# Substitutions in a minibinder against an Aneurinibacillus protein

The target was a mannosyl-glycoprotein endo-beta-N-acetylglucosamidase-like domain-containing protein from Aneurinibacillus.

Target sequence: MKEKQTITGASIATEEQMLAFARSVNPAFPAELPRLYIEIGNIYGIRGDIAFCQMLKETGYHRFGGIVQANQHNYAGIGATGNSKTNKGNYFQTPEQGVRAHIQHLYAYATKSNLPKNEVLIDPRFKYVARGTAPNWQDLNGKWAVPGKGYGESILDIYSRMLSMPVIPKETIQ

Starting binder: DPQVFINLPTMIQLIKERHGPDLSHEELVEHFRDYLIRNVPQFPPGSEEFEEALESFRRVLGEQ

Backbone model:
């Protein structure tokens, strides 16, 4: 079993690792998502590299095919109720807003803090979260959604495999 | 097998909107049970998924 991992913290994976890993499964995976997860994660003090792995799980590596549709930019199933005829989950205008909503939803579960300075609430379900009740990824089990058994563990399994992905460093000595 | 995800805080809100804001925890749980039976055949009564969903719903209620 994976050791407990906090939702808050800094990313360890690089954008290049994240993209290479996602594209090893879906060659059409959007190039902008790794940067968005790292940058917005940093604003909120949320581990964007692991949140990215949660998105991979939720969207089937951006192949979708479940209840939430690709044009919703809803990377975390926010607002879904398990019946597509009544509720497909929330819609976000852009990938950036979708990532921001996802990170804000994690922030609600992981902390009781106010939003960072100059941030505007995008996640329409933020207010329904019992704040600070899930400091670790495994604490999301049965709180983020059901079925919840092994939910956080499966995210961390994806993360472990992503970190093992060999990539050529982006930076070269100039 | 298809993944069915139910956001529990959203379900609590929708039940309160439909059936009233002043429901007891037991009443909320029973409405959620009825919702699962009617709308989520992937979690049939008696299955591990059905019982886990109810247990998780109670836990989330206690955290509200």
């Amino acid at each position: 079993m994976k050791e407990k991992q906090t939702i808050t913290g800094a990313s360890i994976a690089t954008e290049e690792q994240m993209l290479a890993f996602a594209r090893s499964v879906n060659p059409a995976f959007p190039a902008e998502l790794p940067r968005l997860y790292i940058e917005i994660g940093n604003i909120y003090g949320i581990r964007g590299d692991i949140a990215f792995c949660q998105m991979l799980k939720e969207t089937g590596y951006h192949r979708f095919g479940g209840i939430v549709q690709a044009n919703q930019h809803n990377y975390a199933g926010i607002g879904a109720t398990g019946n597509s005829k009544t509720n497909k989950g929330n819609y976000f205008q852009t990938p950036e807003q979708g990532v921001r909503a996802h990170i804000q939803h994690l922030y609600a579960y992981a902390t009781k803090s106010n939003l960072p300075k100059n941030e505007v609430l995008i996640d329409p379900r933020f207010k329904y979260v019992a704040r600070g009740t899930a400091p670790n990824w495994q604490d999301l089990n049965g709180k983020w959604a059901v079925p919840g058994k092994g939910y956080g563990e499966s995210i961390l399994d994806i993360y472990s495999r992503m970190l093992s992905m060999p990539v050529i460093p982006k930076e070269t000595i100039q | 097998d298809p993944q069915v995800f139910i956001n529990l805080p959203t379900m609590i809100q929708l039940i309160k909107e439909r059936h009233g804001p002043d429901l007891s925890h037991e009443e909320l749980v029973e409405h959620f049970r009825d919702y699962l039976i009617r709308n989520v055949p992937q979690f049939p009564p008696g299955s591990e998924e059905f019982e886990e969903a109810l247990e998780s719903f109670r836990r989330v209620l206690g955290e509200q």

All structures and binding outcomes here were computed, and none was measured experimentally.

## Trial 1: Aspartate in place of Asn7, histidine in place of Asn39

Relative to the starting binder, predicted binding improved greatly. The starting design had no reliable placement on the target. Now Asp7, in the binder's opening loop, hydrogen-bonded to target His105 and Tyr109 and paired backbones with Trp144. His39, in helix 2, only grazed target Gly82 and Asn83. A carboxylate is a good hydrogen-bond acceptor, making Asp7 a plausible anchor, but neither substitution was tested alone. Both entered the baseline, the best design so far.

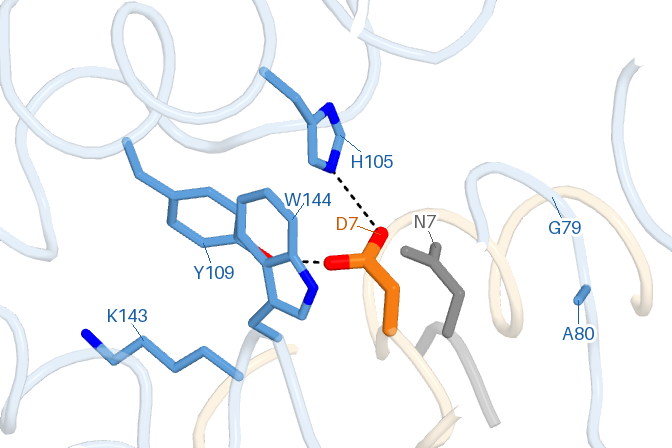
Aspartate in place of Asn7 near target His105, Tyr109 and Trp144, with the old side chain gray, the new one orange and target residues blue. Only one of the repeated predictions is pictured each time, with dashes for its possible hydrogen bonds; the text counts only contacts that most of the models share.

## Trial 2: Serine in place of both Asp7 and Tyr35

This variant's predicted affinity fell sharply, and its position on the target became uncertain. Asp7 had bonded to target His105 and Tyr109, while Tyr35, in helix 2, had packed against and hydrogen-bonded to target Thr81. Serine may have been too short for either role. The baseline stood.

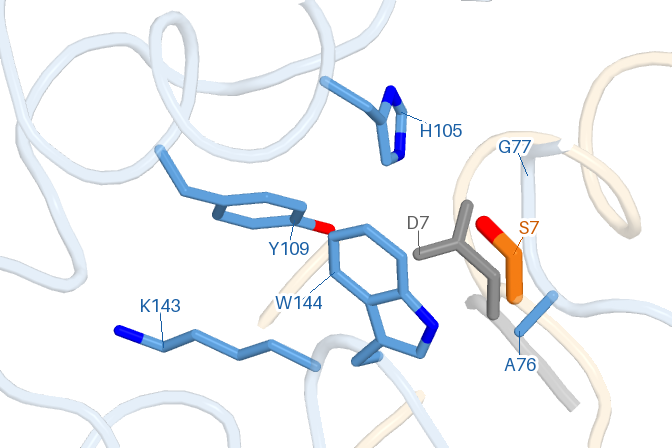
Serine in place of Asp7, with target His105, Tyr109 and Trp144.

## Trial 3: Histidine in place of Met11, proline in place of Val60

The variant was predicted to bind far worse and was dropped. Met11, in helix 1, had rested on target Thr81, and Val60, in helix 3, on target Lys143. No dependable complex emerged. Histidine is more polar and less flexible than methionine, and proline disrupts helices, so either could have been responsible.

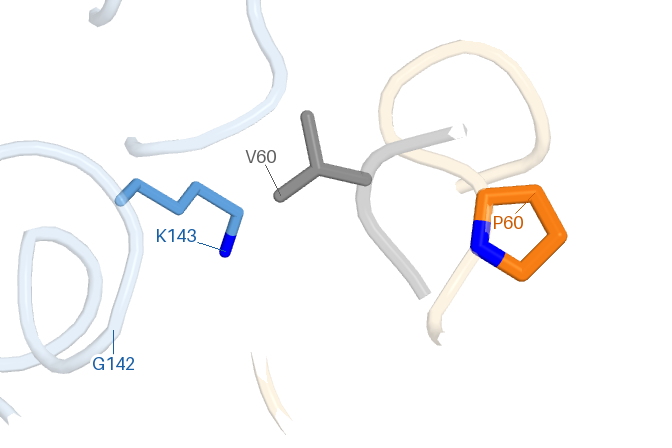
Proline in place of Val60, with target Gly142 and Lys143.

## Trial 4: Glutamine in place of Thr10

Modelled with the target, this variant appeared a much weaker binder and was discarded. Thr10, in helix 1, had packed against target Arg125, whereas the glutamine variant could not be placed with confidence. The site may favor threonine's compact, branched shape.

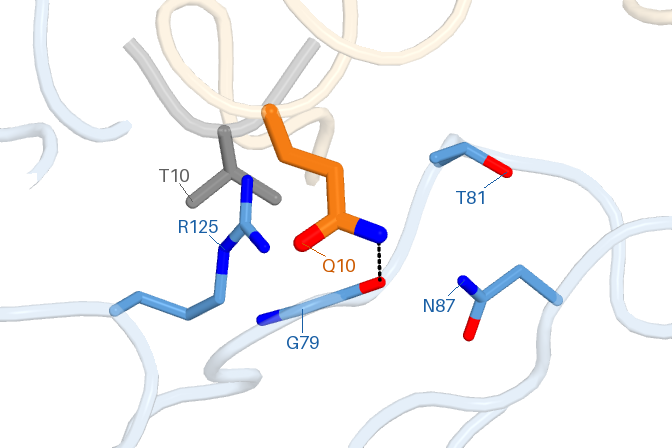
Glutamine in place of Thr10, with target Gly79, Thr81 and Arg125.

## Trial 5: Aspartate in place of Thr10

Relative to the baseline, predicted binding deteriorated. Asp10 kept the packing on target Arg125, added a salt bridge to it and hydrogen-bonded to the backbone of target Gly79. These gains did not explain the decline, although stripping water from a charged group can cost more than its new bonds repay. Threonine stayed.

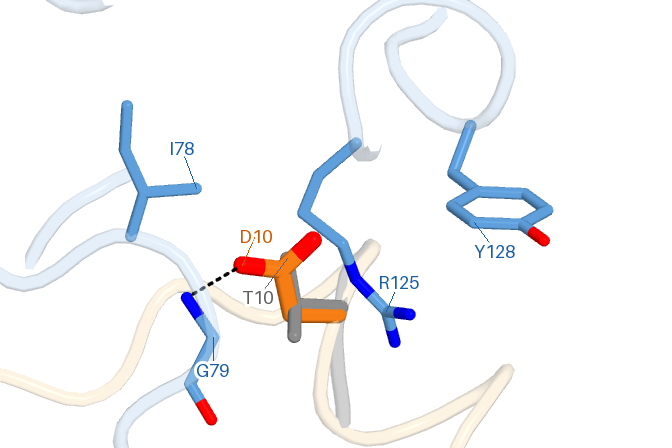
Aspartate in place of Thr10, with target Gly79, Arg125 and Tyr128.

## Trial 6: Isoleucine in place of Phe5

The variant's computed affinity decreased. Phe5, in the opening loop, had lain against target Lys57, Ala145 and Tyr151. Ile5 instead touched target Glu58 and paired backbones with Gly82 as the binder shifted. Binder Val4 and Phe43 gained contacts with target Val146, but the new arrangement apparently did not compensate for the old. Phe5 remained in the baseline.

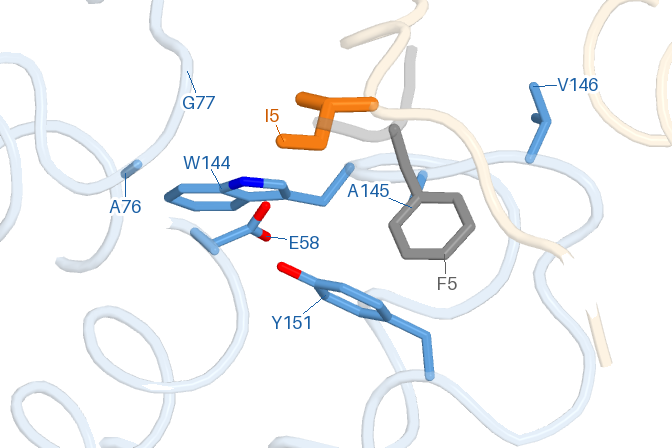
Isoleucine in place of Phe5, with target Glu58, Ala145 and Tyr151.

## Trial 7: Leucine in place of Ala53

This variant was expected to bind much worse and was rejected. Ala53, in helix 3, had only brushed target Val146, and with leucine there the binder had no reliable placement. A light contact need not mean spare room: the larger side chain may have crowded the target loop or the binder's own core.

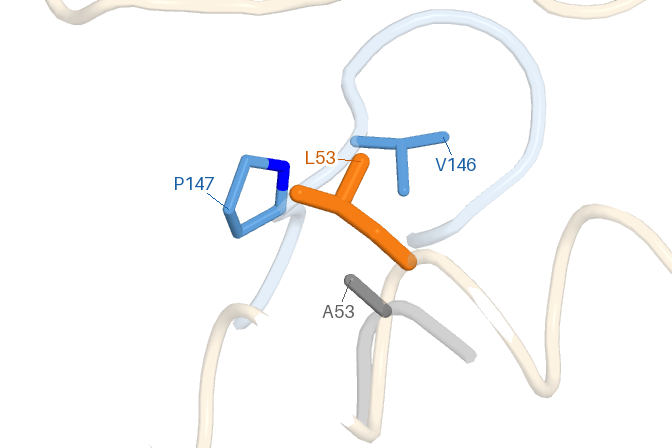
Leucine in place of Ala53, with target Val146 and Pro147.

## Trial 8: Asparagine in place of Ser56

In the modelled complex, this variant looked a far stronger binder. Asn56, in helix 3, kept serine's packing against target Gly142 and added a hydrogen bond to the backbone of Pro147. Its longer amide probably reached a carbonyl that serine could not. Binder Gln3 also gained hydrogen bonds to the backbone of target Gly148 and Lys149, while Phe5 lost touch with target Ala145. Asn56 joined the baseline.

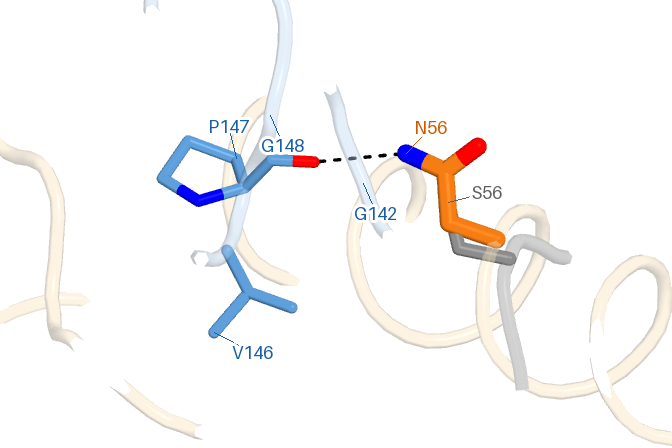
Asparagine in place of Ser56, with target Gly142, Pro147 and Gly148.

## Trial 9: Glutamate in place of Pro9, tyrosine in place of Leu14

Predicted binding deteriorated severely against the baseline, and no trustworthy complex formed. In helix 1, Pro9 had nestled against target Tyr109, Tyr128 and Val129, while Leu14 had scarcely reached target Thr81. A charged glutamate probably suited that aromatic, nonpolar patch poorly, though Tyr14 may have contributed. Neither was kept.

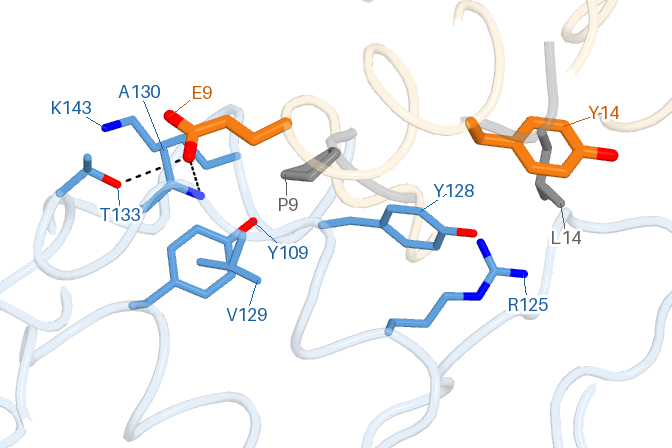
Glutamate in place of Pro9 and tyrosine in place of Leu14, with target Tyr109, Tyr128 and Val129.

## Trial 10: Lysine in place of Thr10, leucine in place of Glu52

The variant's predicted affinity dropped steeply, and its placement was uncertain. Thr10 had packed against target Arg125 and Tyr128, so lysine risked both crowding and charge repulsion. Glu52, in helix 3, had touched target Pro147 and Lys149 and hydrogen-bonded to the latter's backbone, which leucine's side chain cannot do. The two effects could not be separated, and the baseline held.

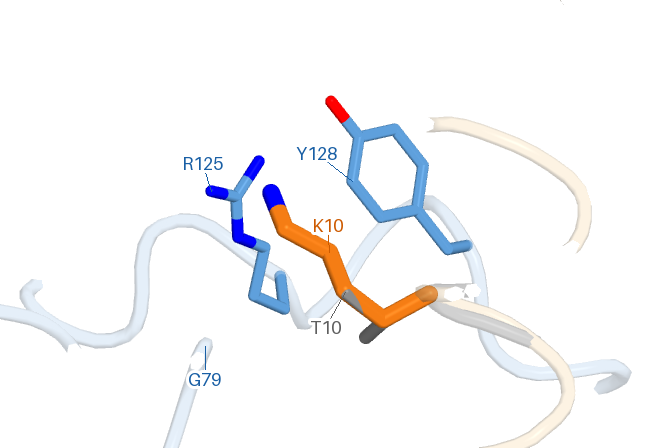
Lysine in place of Thr10, overlaid on the earlier design's pose, with target Gly79, Arg125 and Tyr128.

## Trial 11: Tyrosine in place of Glu52, isoleucine in place of Val60

This variant was predicted to bind far worse and was set aside. Tyr52 lay along target Pro147, Gly148 and Lys149 but lacked glutamate's hydrogen bond, while Ile60 met target Lys143 as valine had. Binder Gln3 lost its bond to target Gly148, and Phe43 and Ala53 left target Val146. A looser grip on this loop may have outweighed gains such as a salt bridge from binder Glu48 to target Lys149.

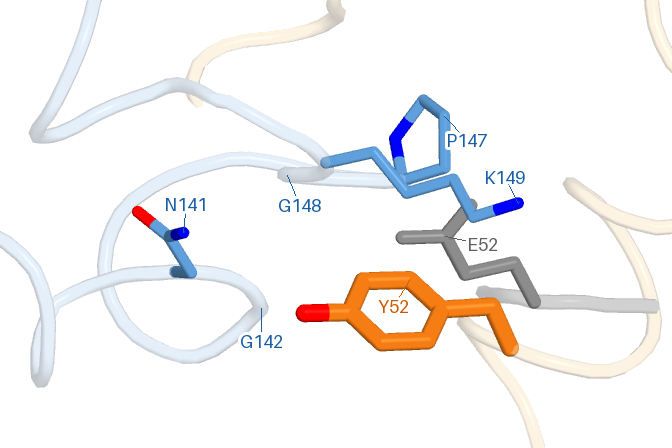
Tyrosine in place of Glu52, with target Pro147, Gly148 and Lys149.

## Trial 12: Tyrosine in place of both Leu8 and Leu14

Modelled on the target, the variant seemed a much weaker binder. In helix 1, Tyr8 kept leucine's backbone bond to target Lys143 and packing on Val146, and added contacts including a hydrogen bond to the Pro147 backbone. Tyr14 pressed more closely on target Thr81. However, the binder shifted, and its Gln3 left target Gly148 and Tyr151, suggesting that the added bulk displaced useful interactions. Both leucines stayed.

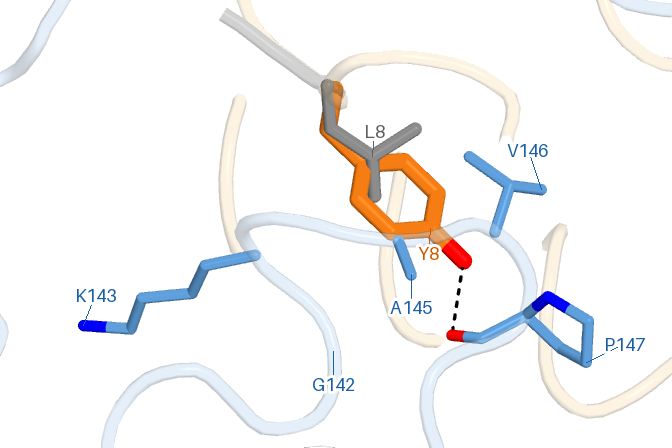
Tyrosine in place of Leu8, with target Gly142, Lys143, Val146 and Pro147.

## Trial 13: Isoleucine in place of Asp7, aspartate in place of Leu8

Compared with the baseline, computed binding worsened greatly, leaving no credible placement. Isoleucine could not reproduce Asp7's side-chain hydrogen bonds to target His105 and Tyr109, and aspartate put a charge where Leu8 had met nonpolar target Val146. Either mismatch might have sufficed. Both substitutions were dropped.

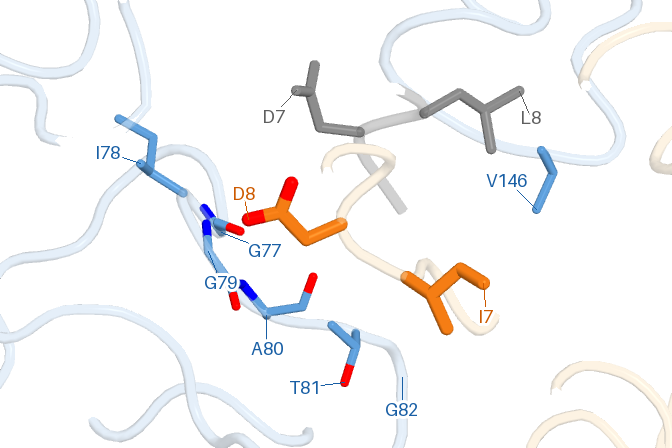
Isoleucine in place of Asp7 and aspartate in place of Leu8, overlaid on the earlier design's pose, with target Gly79, Thr81 and Val146.

## Trial 14: Tyrosine in place of Phe43, lysine in place of Glu63

The variant's expected affinity decreased greatly. Phe43, in a binder loop, had covered target Val146 and Pro147, but Tyr43 retained only Pro147. In helix 3, Glu63 had formed a salt bridge with target Lys143, whereas Lys63 made no lasting contact, plausibly because like charges repel. Binder Phe5 also moved from target Lys57, Glu58 and Tyr151 to Gly77, Ile78 and Gly79. The baseline was unchanged.

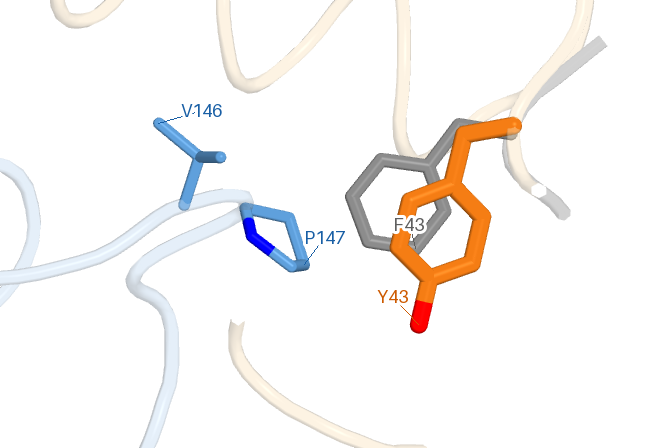
Tyrosine in place of Phe43, with target Val146 and Pro147.

## Trial 15: Aspartate in place of Glu49

This variant was predicted to bind worse, so glutamate stayed. At this helix 3 position both residues touched target Pro147, leaving no local explanation. Farther away, binder Phe5 lost contact with target Lys57, and binder Gln64 lost its bond to the backbone of target Tyr128.

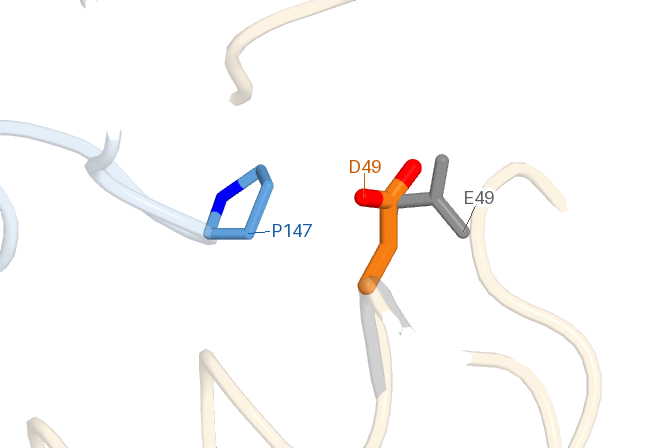
Aspartate in place of Glu49, with target Pro147.

## Trial 16: Asparagine in place of Gln3, proline in place of Phe5

In the modelled complex, the variant appeared a stronger binder. Asn3 preserved glutamine's hydrogen bonds to the backbone of target Gly148 and Lys149 and its packing on Gly148 and Tyr151, while also reaching Val146. Pro5 kept contact with target Glu58 but gave up Lys57 and Tyr151, and binder Glu63 gained contact with target Thr133. A shorter amide and a rigid proline may have steadied the opening loop, though neither was tested alone. Both were carried forward.

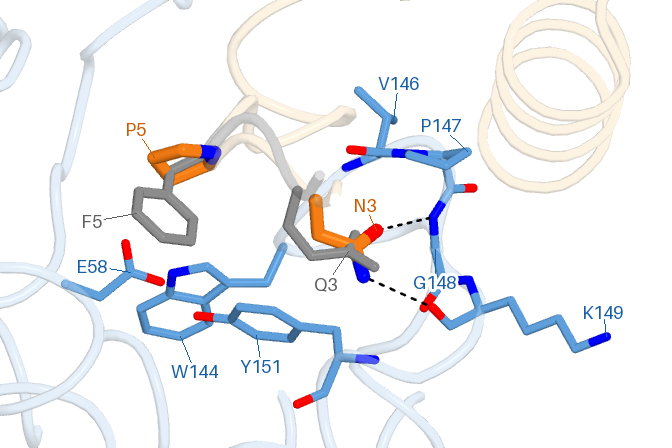
Asparagine in place of Gln3 and proline in place of Phe5, with target Glu58, Val146, Gly148, Lys149 and Tyr151.

## The final design

The best design overall carried the substitutions Asn3, Pro5, Asp7, His39 and Asn56. It was predicted to bind far better than the starting design, through a confidently modelled interface.

Final binder: DPNVPIDLPTMIQLIKERHGPDLSHEELVEHFRDYLIRHVPQFPPGSEEFEEALENFRRVLGEQ

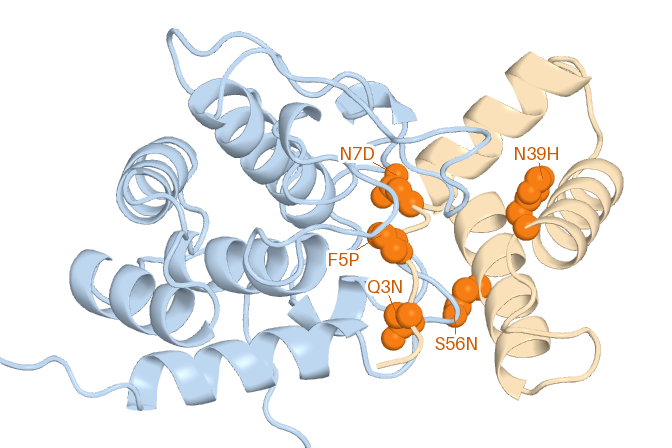
The final complex, with the target pale blue, the binder pale orange and side chains that differ from the start as orange spheres.

## What this target wants from a binder

The predictions favored a close grip on the target loop from Asn141 to Lys149. Binder Val4, Ile6, Asp7 and Leu8 paired backbones with it, while Asn3, Glu52 and Asn56 hydrogen-bonded to its backbone. Asparagine at 56 was the only improvement traced to a single substitution. Nonpolar Ile6, Leu8, Phe43 and a small Ala53 surrounded target Val146, and Val60 and acidic Glu63 met target Lys143.

Elsewhere, the models favored aspartate at binder position 7 for target His105 and Tyr109, proline at 9 for the patch around target Tyr128, and compact, uncharged threonine at 10 beside target Arg125. Binder Met11 and Tyr35 held target Thr81, and His39 bonded to target Asn83.

The predictions argued against extra bulk at binder position 53, glutamine or aspartate at 10, isoleucine at 5 and aspartate at 49. Evidence from paired substitutions, which was less certain, also weighed against charges at 8 or 9, tyrosine at 8 or 14, proline at 60, and losing the acids at 7, 52 or 63. Extra local contacts did not by themselves ensure better predicted binding.